The target is a peptidase A2 domain-containing protein from Methanomicrobia. Its binding site is a face of strands that mixes hydrophobic and acidic side chains, bordered by arginine-bearing loops and a short helical stretch.

Target sequence: MGRVFREVKIRSNIGEDEVRALFDTGASRTFIRNDIAKKIGSLVELRRPRIATLGDGENKIKIKEGIFLEISLDDYVISTDADVSDKLAHELIIGASTMQEWGIVVDAESEKVVIKERKTSFELV

Starting design, a helical minibinder: QKSSSFFSYFGGSDDEDIYEYILKLMKIALDMAKNYKKKEKNKKERRRKIRRILRSNRRYIEFLEDVLEDIDVEEVKKILKEMEELLE

Here is the predicted structure of the unmutated complex.
């Protein structure tokens, strides 16, 4: 069920935007909708498109472009590559691998996103 | 980290396709670092933001070196070095 929405700021090499991000533990990859990605950064093309399965495990989309971007969750900023698609219903889907890399945990019961790495750091100091 | 979604997504792919894709992602990241060098006037904040970008890009190079044994990674290493020089 791990599905939580948060407003985030995103930035790449051309500009920035504020979007509603879906934090989805069912998706391994991070995805961004094409119309959003084009506003903030340069798109990179894969020679051979890839098939990605969305977090519902049912819908498959063809991925032929990517982007590198920063995502600001309040004062916590991460960077990641993201698959670009015009077939997404959501503006930005932050997947499990990105969350694991940056210590982001979804608490589906409280509908909150928690920064594990930052909490641990504060406690040790 | 080799089993991250990045690696598993591209597993079994043409090595040259993966390399070219990562190289282009790193060029976007370099642009972002250059923007911080130009626009962020506070040196401490500028360096912090550039170091964050470097973290992701160092992981890309580690991935390439671990997976692509027969590919010359000199060009991606030059991009990383250019980013590091922006910390000056």
């Amino acid at each position: 069920m791990g599905r939580v929405f948060r407003e985030v700021k995103i930035r790449s090499n051309i500009g920035e935007d504020e979007v509603r991000a879906l934090f989805d533990t069912g998706a391994s990859r991070t995805f961004i909708r094409n119309d959003i990605a084009k506003k903030i950064g340069s798109l990179v093309e894969l020679r051979r498109p890839r098939i990605a399965t969305l977090g519902d495990g049912e819908n498959k989309i063809k991925i032929k472009e990517g982007i590198f971007l920063e995502i600001s969750l309040d004062d916590y900023v991460i960077s990641t590559d993201a698959d670009v698609s015009d077939k997404l219903a959501h503006e930005l889907i932050i997947g499990a691998s990105t969350m694991q890399e940056w210590g982001i945990v979804v608490d589906a019961e409280s509908e909150k996103v928690v920064i594990k790495e930052r909490k641990t750091s504060f406690e040790l100091v | 980290q080799k089993s991250s979604s990045f690696f598993s997504y591209f597993g079994g792919s043409d090595d040259e396709d993966i390399y070219e894709y990562i190289l282009k992602l790193m060029k976007i990241a370099l642009d972002m670092a250059k923007n911080y060098k130009k626009k962020e006037k506070n040196k401490k904040e500028r360096r912090r933001k550039i170091r964050r970008i470097l973290r992701s890009n160092r992981r890309y190079i580690e991935f390439l070196e671990d997976v692509l044994e027969d590919i010359d990674v000199e060009e991606v290493k030059k991009i990383l070095k250019e980013m590091e020089e922006l910390l000056e």

All structures and binding effects here are model predictions, so experiments might show something different. Each candidate changes binder residues in the running best, and its changes carry forward only if predicted binding improves.

Would you keep the D17S/I28L/M32S candidate or drop it?

Prediction: Drop it; binding suffers badly. The binder shifts to a different pose. D17's salt bridges to target R47 and R48 vanish, as does the packing of I28 and M32 around target N13 and F68. No single change can be blamed.

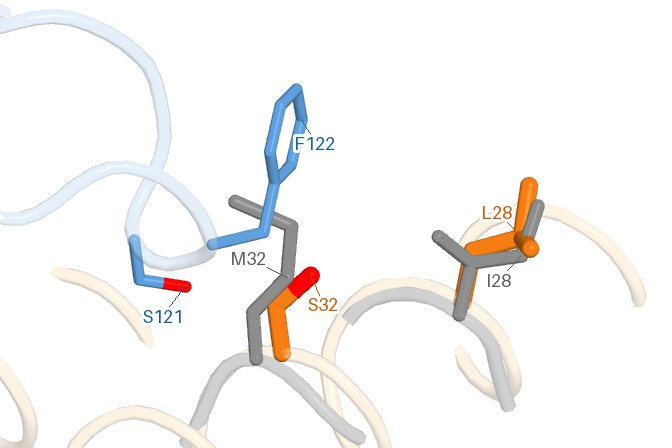
M32S and I28L near target S121 and F122, with the old binder laid onto the new pose, old side chains gray, new ones orange and target residues blue. Each close-up shows one of several predicted models, with close polar atoms joined by dashes; the description keeps to bonds found in a majority of the models.

If we introduce K24L/I53M, should we expect the binder to improve?

Prediction: No, expect no meaningful change. L24 rests on target V44 just as the lysine does. M53 retains target F68 and also reaches E70, so another flexible hydrophobic side chain seems acceptable here.

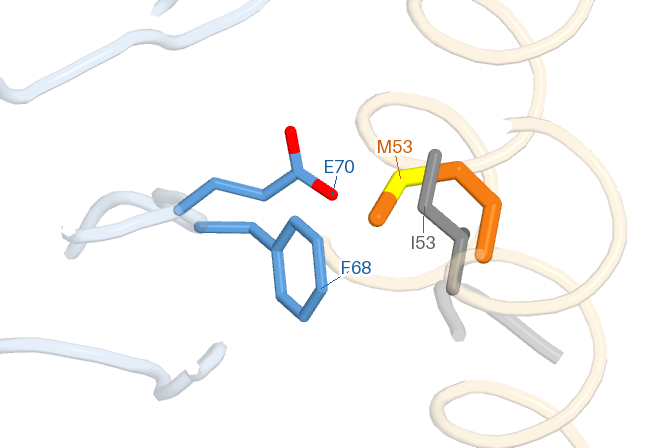
I53M with target F68 and E70.

Relative to the running best, is S13Y/M32L a tighter or a looser binder?

Prediction: Neither; affinity is about the same. L32 preserves methionine's packing on target F68 and E70. In the binder's loop, Y13 trades a hydrogen bond to target R50 for one to the R48 backbone, while nearby salt bridges to that arginine disappear.

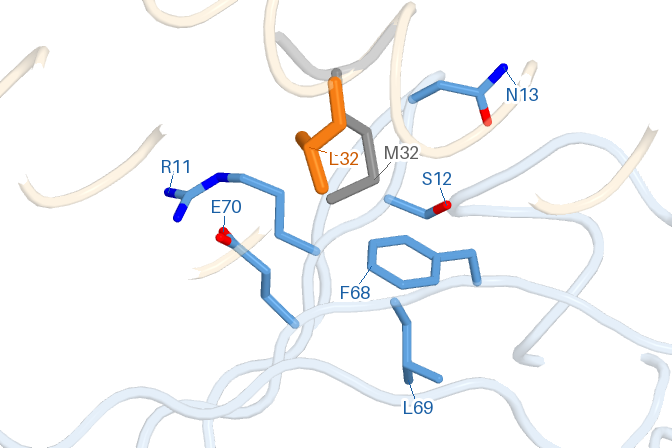
M32L with target R11, S12, N13, F68, L69 and E70.

Is F6L/K24M a candidate to keep or to drop?

Prediction: Either way; binding hardly shifts. L6 only grazes target D81, where phenylalanine packs, suggesting that this contact contributes little. M24 maintains the contact with target V44.

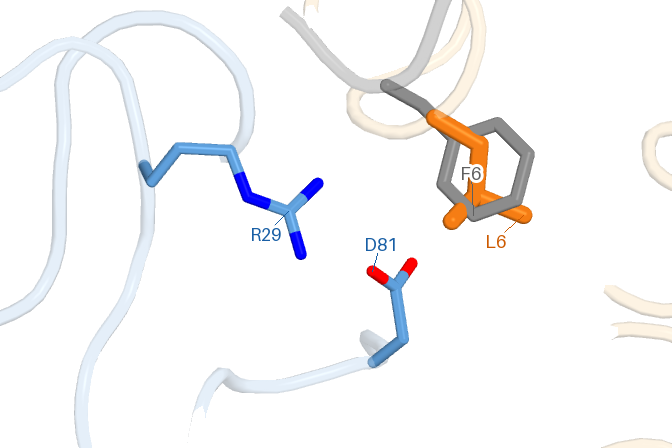
F6L with target R29 and D81.

Should we expect S5A/Y9N to improve the binder?

Prediction: No, expect much the same binding. A5 gives up serine's hydrogen bonds to target S97. N9 still meets target R29 and bonds to R50 through its backbone, but loses the ring's packing on R50 and D83. These contacts appear dispensable.

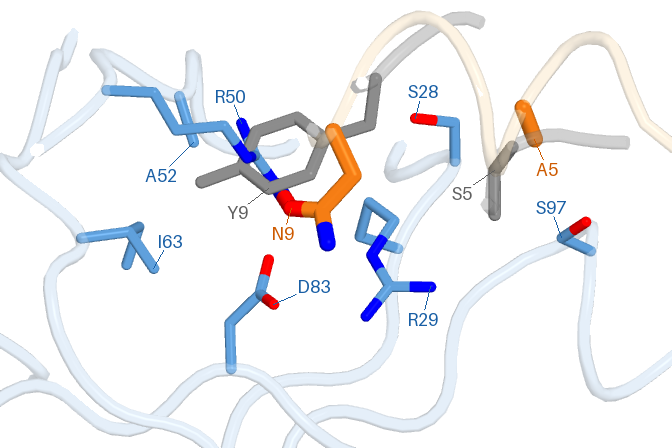
Y9N and S5A with target S28, R29, R50, D83 and S97.

Does Y36E/R59L bind more tightly or more loosely than the running best?

Prediction: More loosely. E36 gains a salt bridge to target R11, but replaces a hydrogen bond to target E70 with a like charge beside it. The salt bridges from binder R52 to E70 and binder R59 to target E101 also go. Poorer charge pairing is the likely cost.

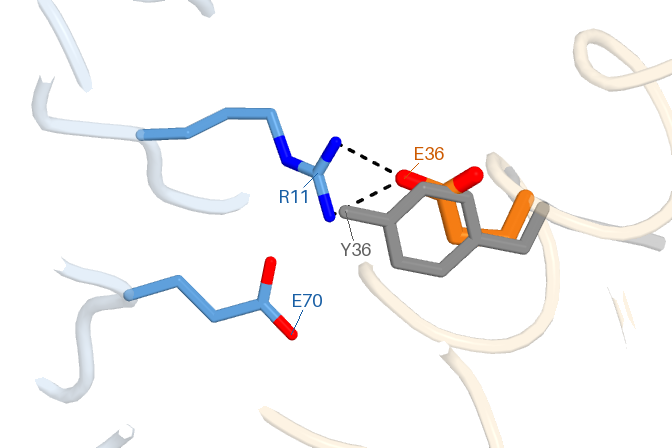
Y36E with target R11 and E70.

Would you keep Y9M/S56Y or drop it?

Prediction: Drop it; binding suffers greatly, and no reliable pose emerges. In the running best, Y9 lies against target R29 and R50, while little S56 sits against target F68 and hydrogen-bonds to S79. A tyrosine may not fit there, though its effect is not isolated.

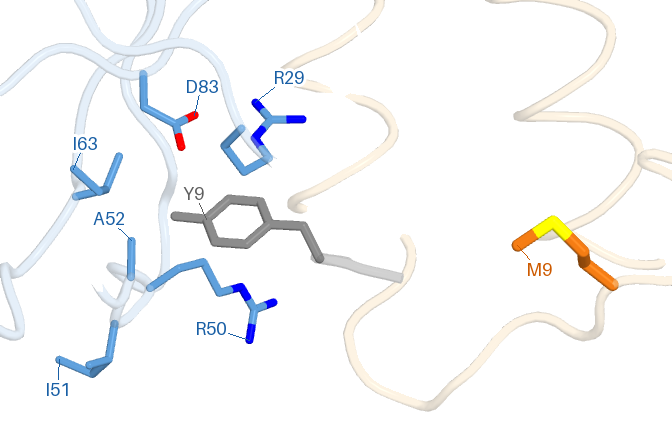
Y9M laid onto the earlier design's pose, with target R29, R50, I63 and D83.

If we introduce E20K/I53K/Y60E, should binding improve?

Prediction: No, expect a steep decline, with the pose left uncertain. K20 reverses a charge paired with target R47, and K53 puts charge where isoleucine meets target F68. E60 replaces a ring that packs on F68 and hydrogen-bonds to target D81 with an acid. Each could plausibly hurt.

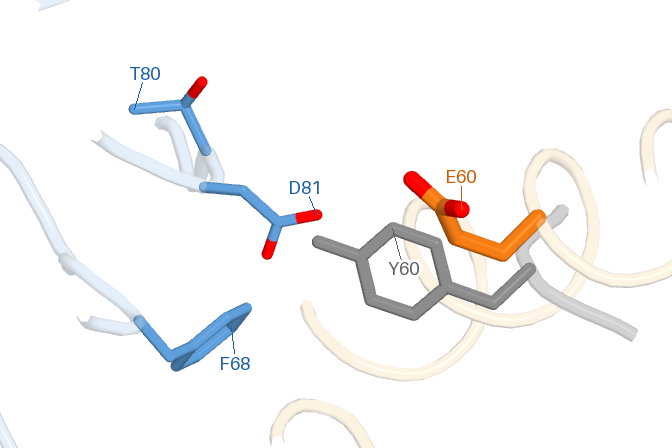
Y60E with target F68, T80 and D81.

Against the running best, is L25V/I28F/D31N tighter or looser?

Prediction: Far looser, with no dependable placement. Originally, L25 and I28 cover the hydrophobic patch around target F68, and D31 hydrogen-bonds to target N13. Shortening one packing residue while enlarging the next may spoil the second helix's fit.

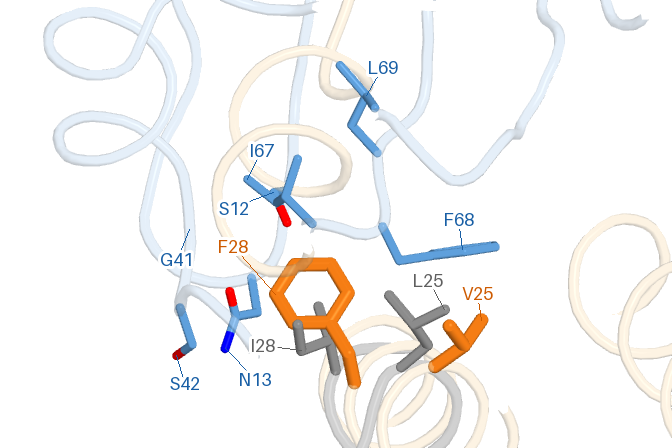
L25V and I28F laid onto the earlier design's pose, with target N13, S42, I67 and F68.

Would you keep or drop Y9F/I28V?

Prediction: Keep it; binding improves, making this the running best. Without the hydroxyl, F9 retains target R29, R50 and D83 and adds the hydrophobic L46 and I63. The smaller V28 keeps target N13 and F68 but leaves S42 and V44. Better nonpolar packing at position 9 may explain the gain, though either change could contribute.

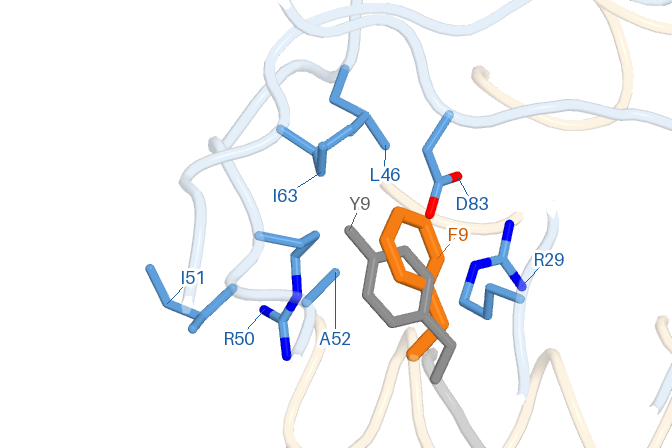
Y9F with target R29, L46, R50, I63 and D83.

Should we expect an improvement from F9Y/E16V/A29P?

Prediction: No, expect a decline. Restoring tyrosine loses target L46, I63 and D83, while V16 gives up only a marginal contact with target R47. P29 still meets target F68, but proline lacks the backbone hydrogen a helix needs and may distort it.

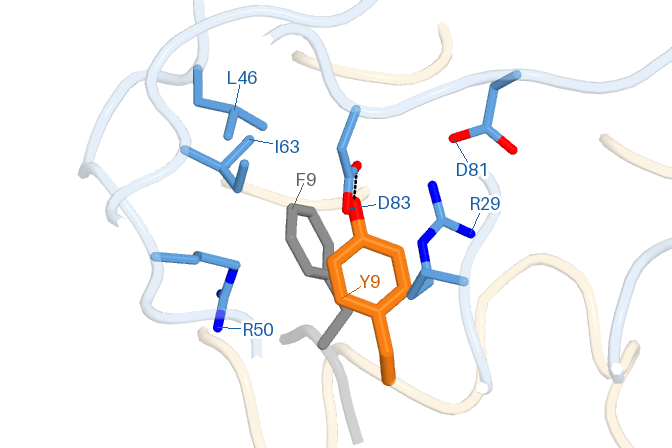
F9Y with target R29, L46, R50, I63 and D83.

Is A29E/I53P a tighter or a looser binder than the running best?

Prediction: Looser. E29 sets a charge against the nonpolar ring of target F68. P53, a proline within the third helix, loses that ring, as does binder V28. Poorer coverage of F68 probably matters.

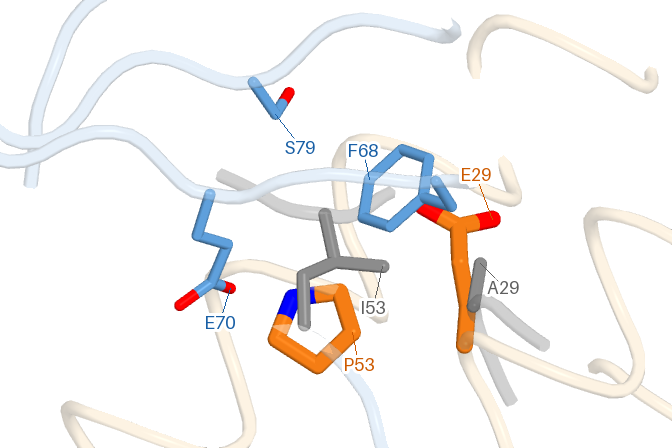
I53P and A29E with target F68, E70 and S79.

Is L25F/R52N one to keep or to drop?

Prediction: Drop it; binding suffers. F25 adds target G66 and F68 to leucine's contacts, but more contact need not mean a better fit. N52 hydrogen-bonds to the target V77 backbone yet loses arginine's salt bridge to E70, which may be the cost.

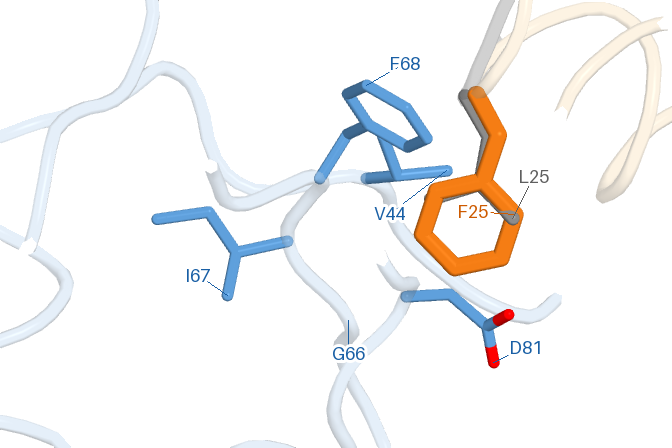
L25F with target V44, G66, I67, F68 and D81.

If we introduce K24G/K49R/S56V, should we expect the binder to improve?

Prediction: Yes, improvement is expected, and this becomes the running best. V56 exchanges serine's hydrogen bonds for compact packing on target F68 and S79. Where lysine only brushes target E70, R49 takes over the salt bridge from binder R52 and packs on target V77, despite the like charge of target R11 nearby. G24 nearly leaves target V44. The credit cannot be divided among the three.

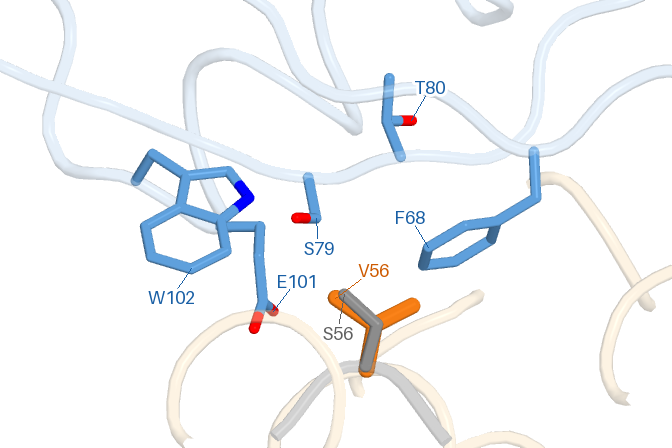
S56V with target F68, S79, T80, E101 and W102.

Relative to the running best, is D17T/R51Q tighter or looser?

Prediction: Neither; affinity roughly matches. T17 forfeits salt bridges to target R47 and R48, but binder E20 pairs with R47, perhaps compensating. Position 51 has no lasting target contact before or after.

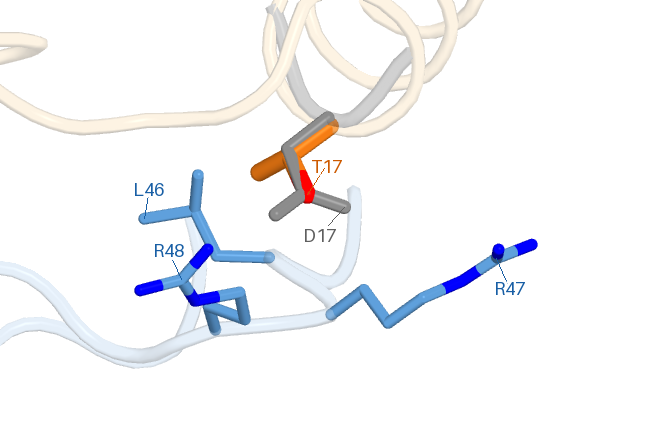
D17T with target L46, R47 and R48.

Would you keep the A29L/D31L candidate or drop it?

Prediction: Drop it; binding suffers. L31 still touches target N13 but loses aspartate's hydrogen bond. L29 stays on target F68, while binder V28 loses F68 and L25 loses target I67, suggesting that the added bulk displaces its neighbours.

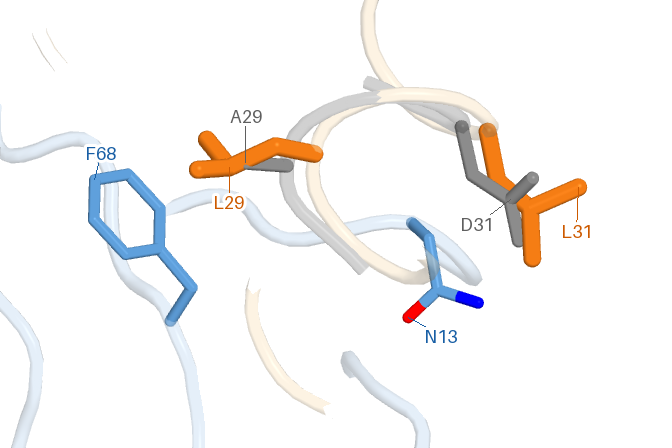
D31L and A29L with target N13 and F68.

Should we expect M32I/R48E to improve binding?

Prediction: No, expect no meaningful change. I32 preserves methionine's packing on target S12, N13, F68 and E70, losing only L69. Binder R48 merely skims target D75, so reversing its charge probably matters little.

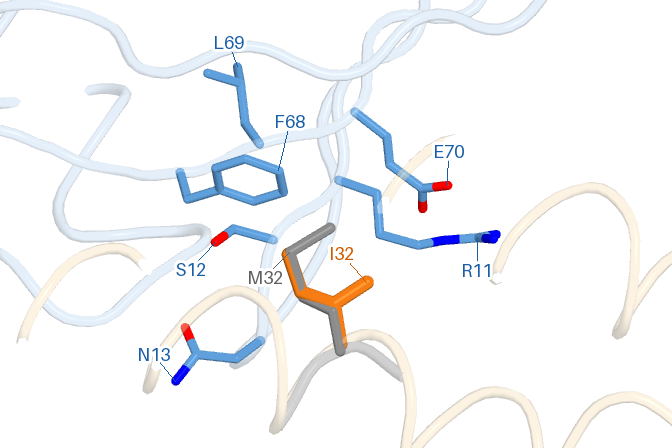
M32I with target S12, N13, F68, L69 and E70.

Does D17S/Y21T/R52W bind more tightly or more loosely than the running best?

Prediction: More loosely. T21 retains target L46 but loses tyrosine's reach to V44 and G66. W52 keeps target W102 but loses the packing and backbone hydrogen bond at V77, and S17 loses both salt bridges. Since a similar loss at position 17 is tolerated in D17T/R51Q, the other changes are likelier causes.

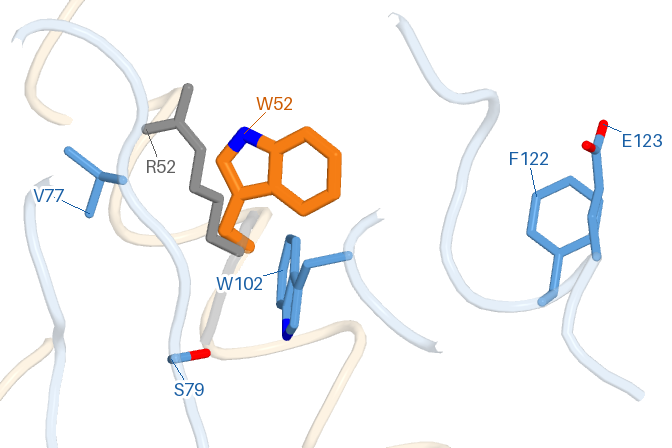
R52W with target V77, S79 and W102.

The best design overall carries Y9F/K24G/I28V/K49R/S56V. It is predicted to bind better than the start, with a confidently modelled interface.

Final sequence: QKSSSFFSFFGGSDDEDIYEYILGLMKVALDMAKNYKKKEKNKKERRRRIRRILRVNRRYIEFLEDVLEDIDVEEVKKILKEMEELLE

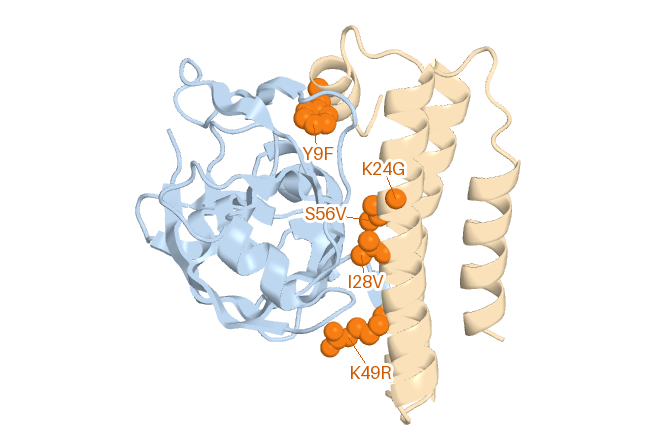
The final complex, with the target pale blue, the binder pale orange and side chains that differ from the start as orange spheres.

The predictions favor a close, largely nonpolar fit around target F68 and its neighbours: leucine at binder position 25, small residues such as valine at 28 and 56, alanine at 29, medium hydrophobic side chains at 32 and 53, and tyrosine at 60, which also bonds to target D81. To one side, they favor F9 against target L46 and I63, and Y21 across V44 and L46.

Around this core, they favor arginines at binder positions 49, 52 and 59 facing target E70, V77, W102 and E101, with hydrogen bonds from binder D31 to target N13 and binder Y36 to target E70. Acids suit target R47 and R48, though individual salt bridges there seem replaceable. Binder positions 5, 6, 13, 24, 48 and 51 appear forgiving.

Because every candidate combines changes, the warnings are inferences: the predictions disfavor extra bulk at 28, 29 or 56, proline within the helices, charge against target F68, and acids beside target E70 or D81.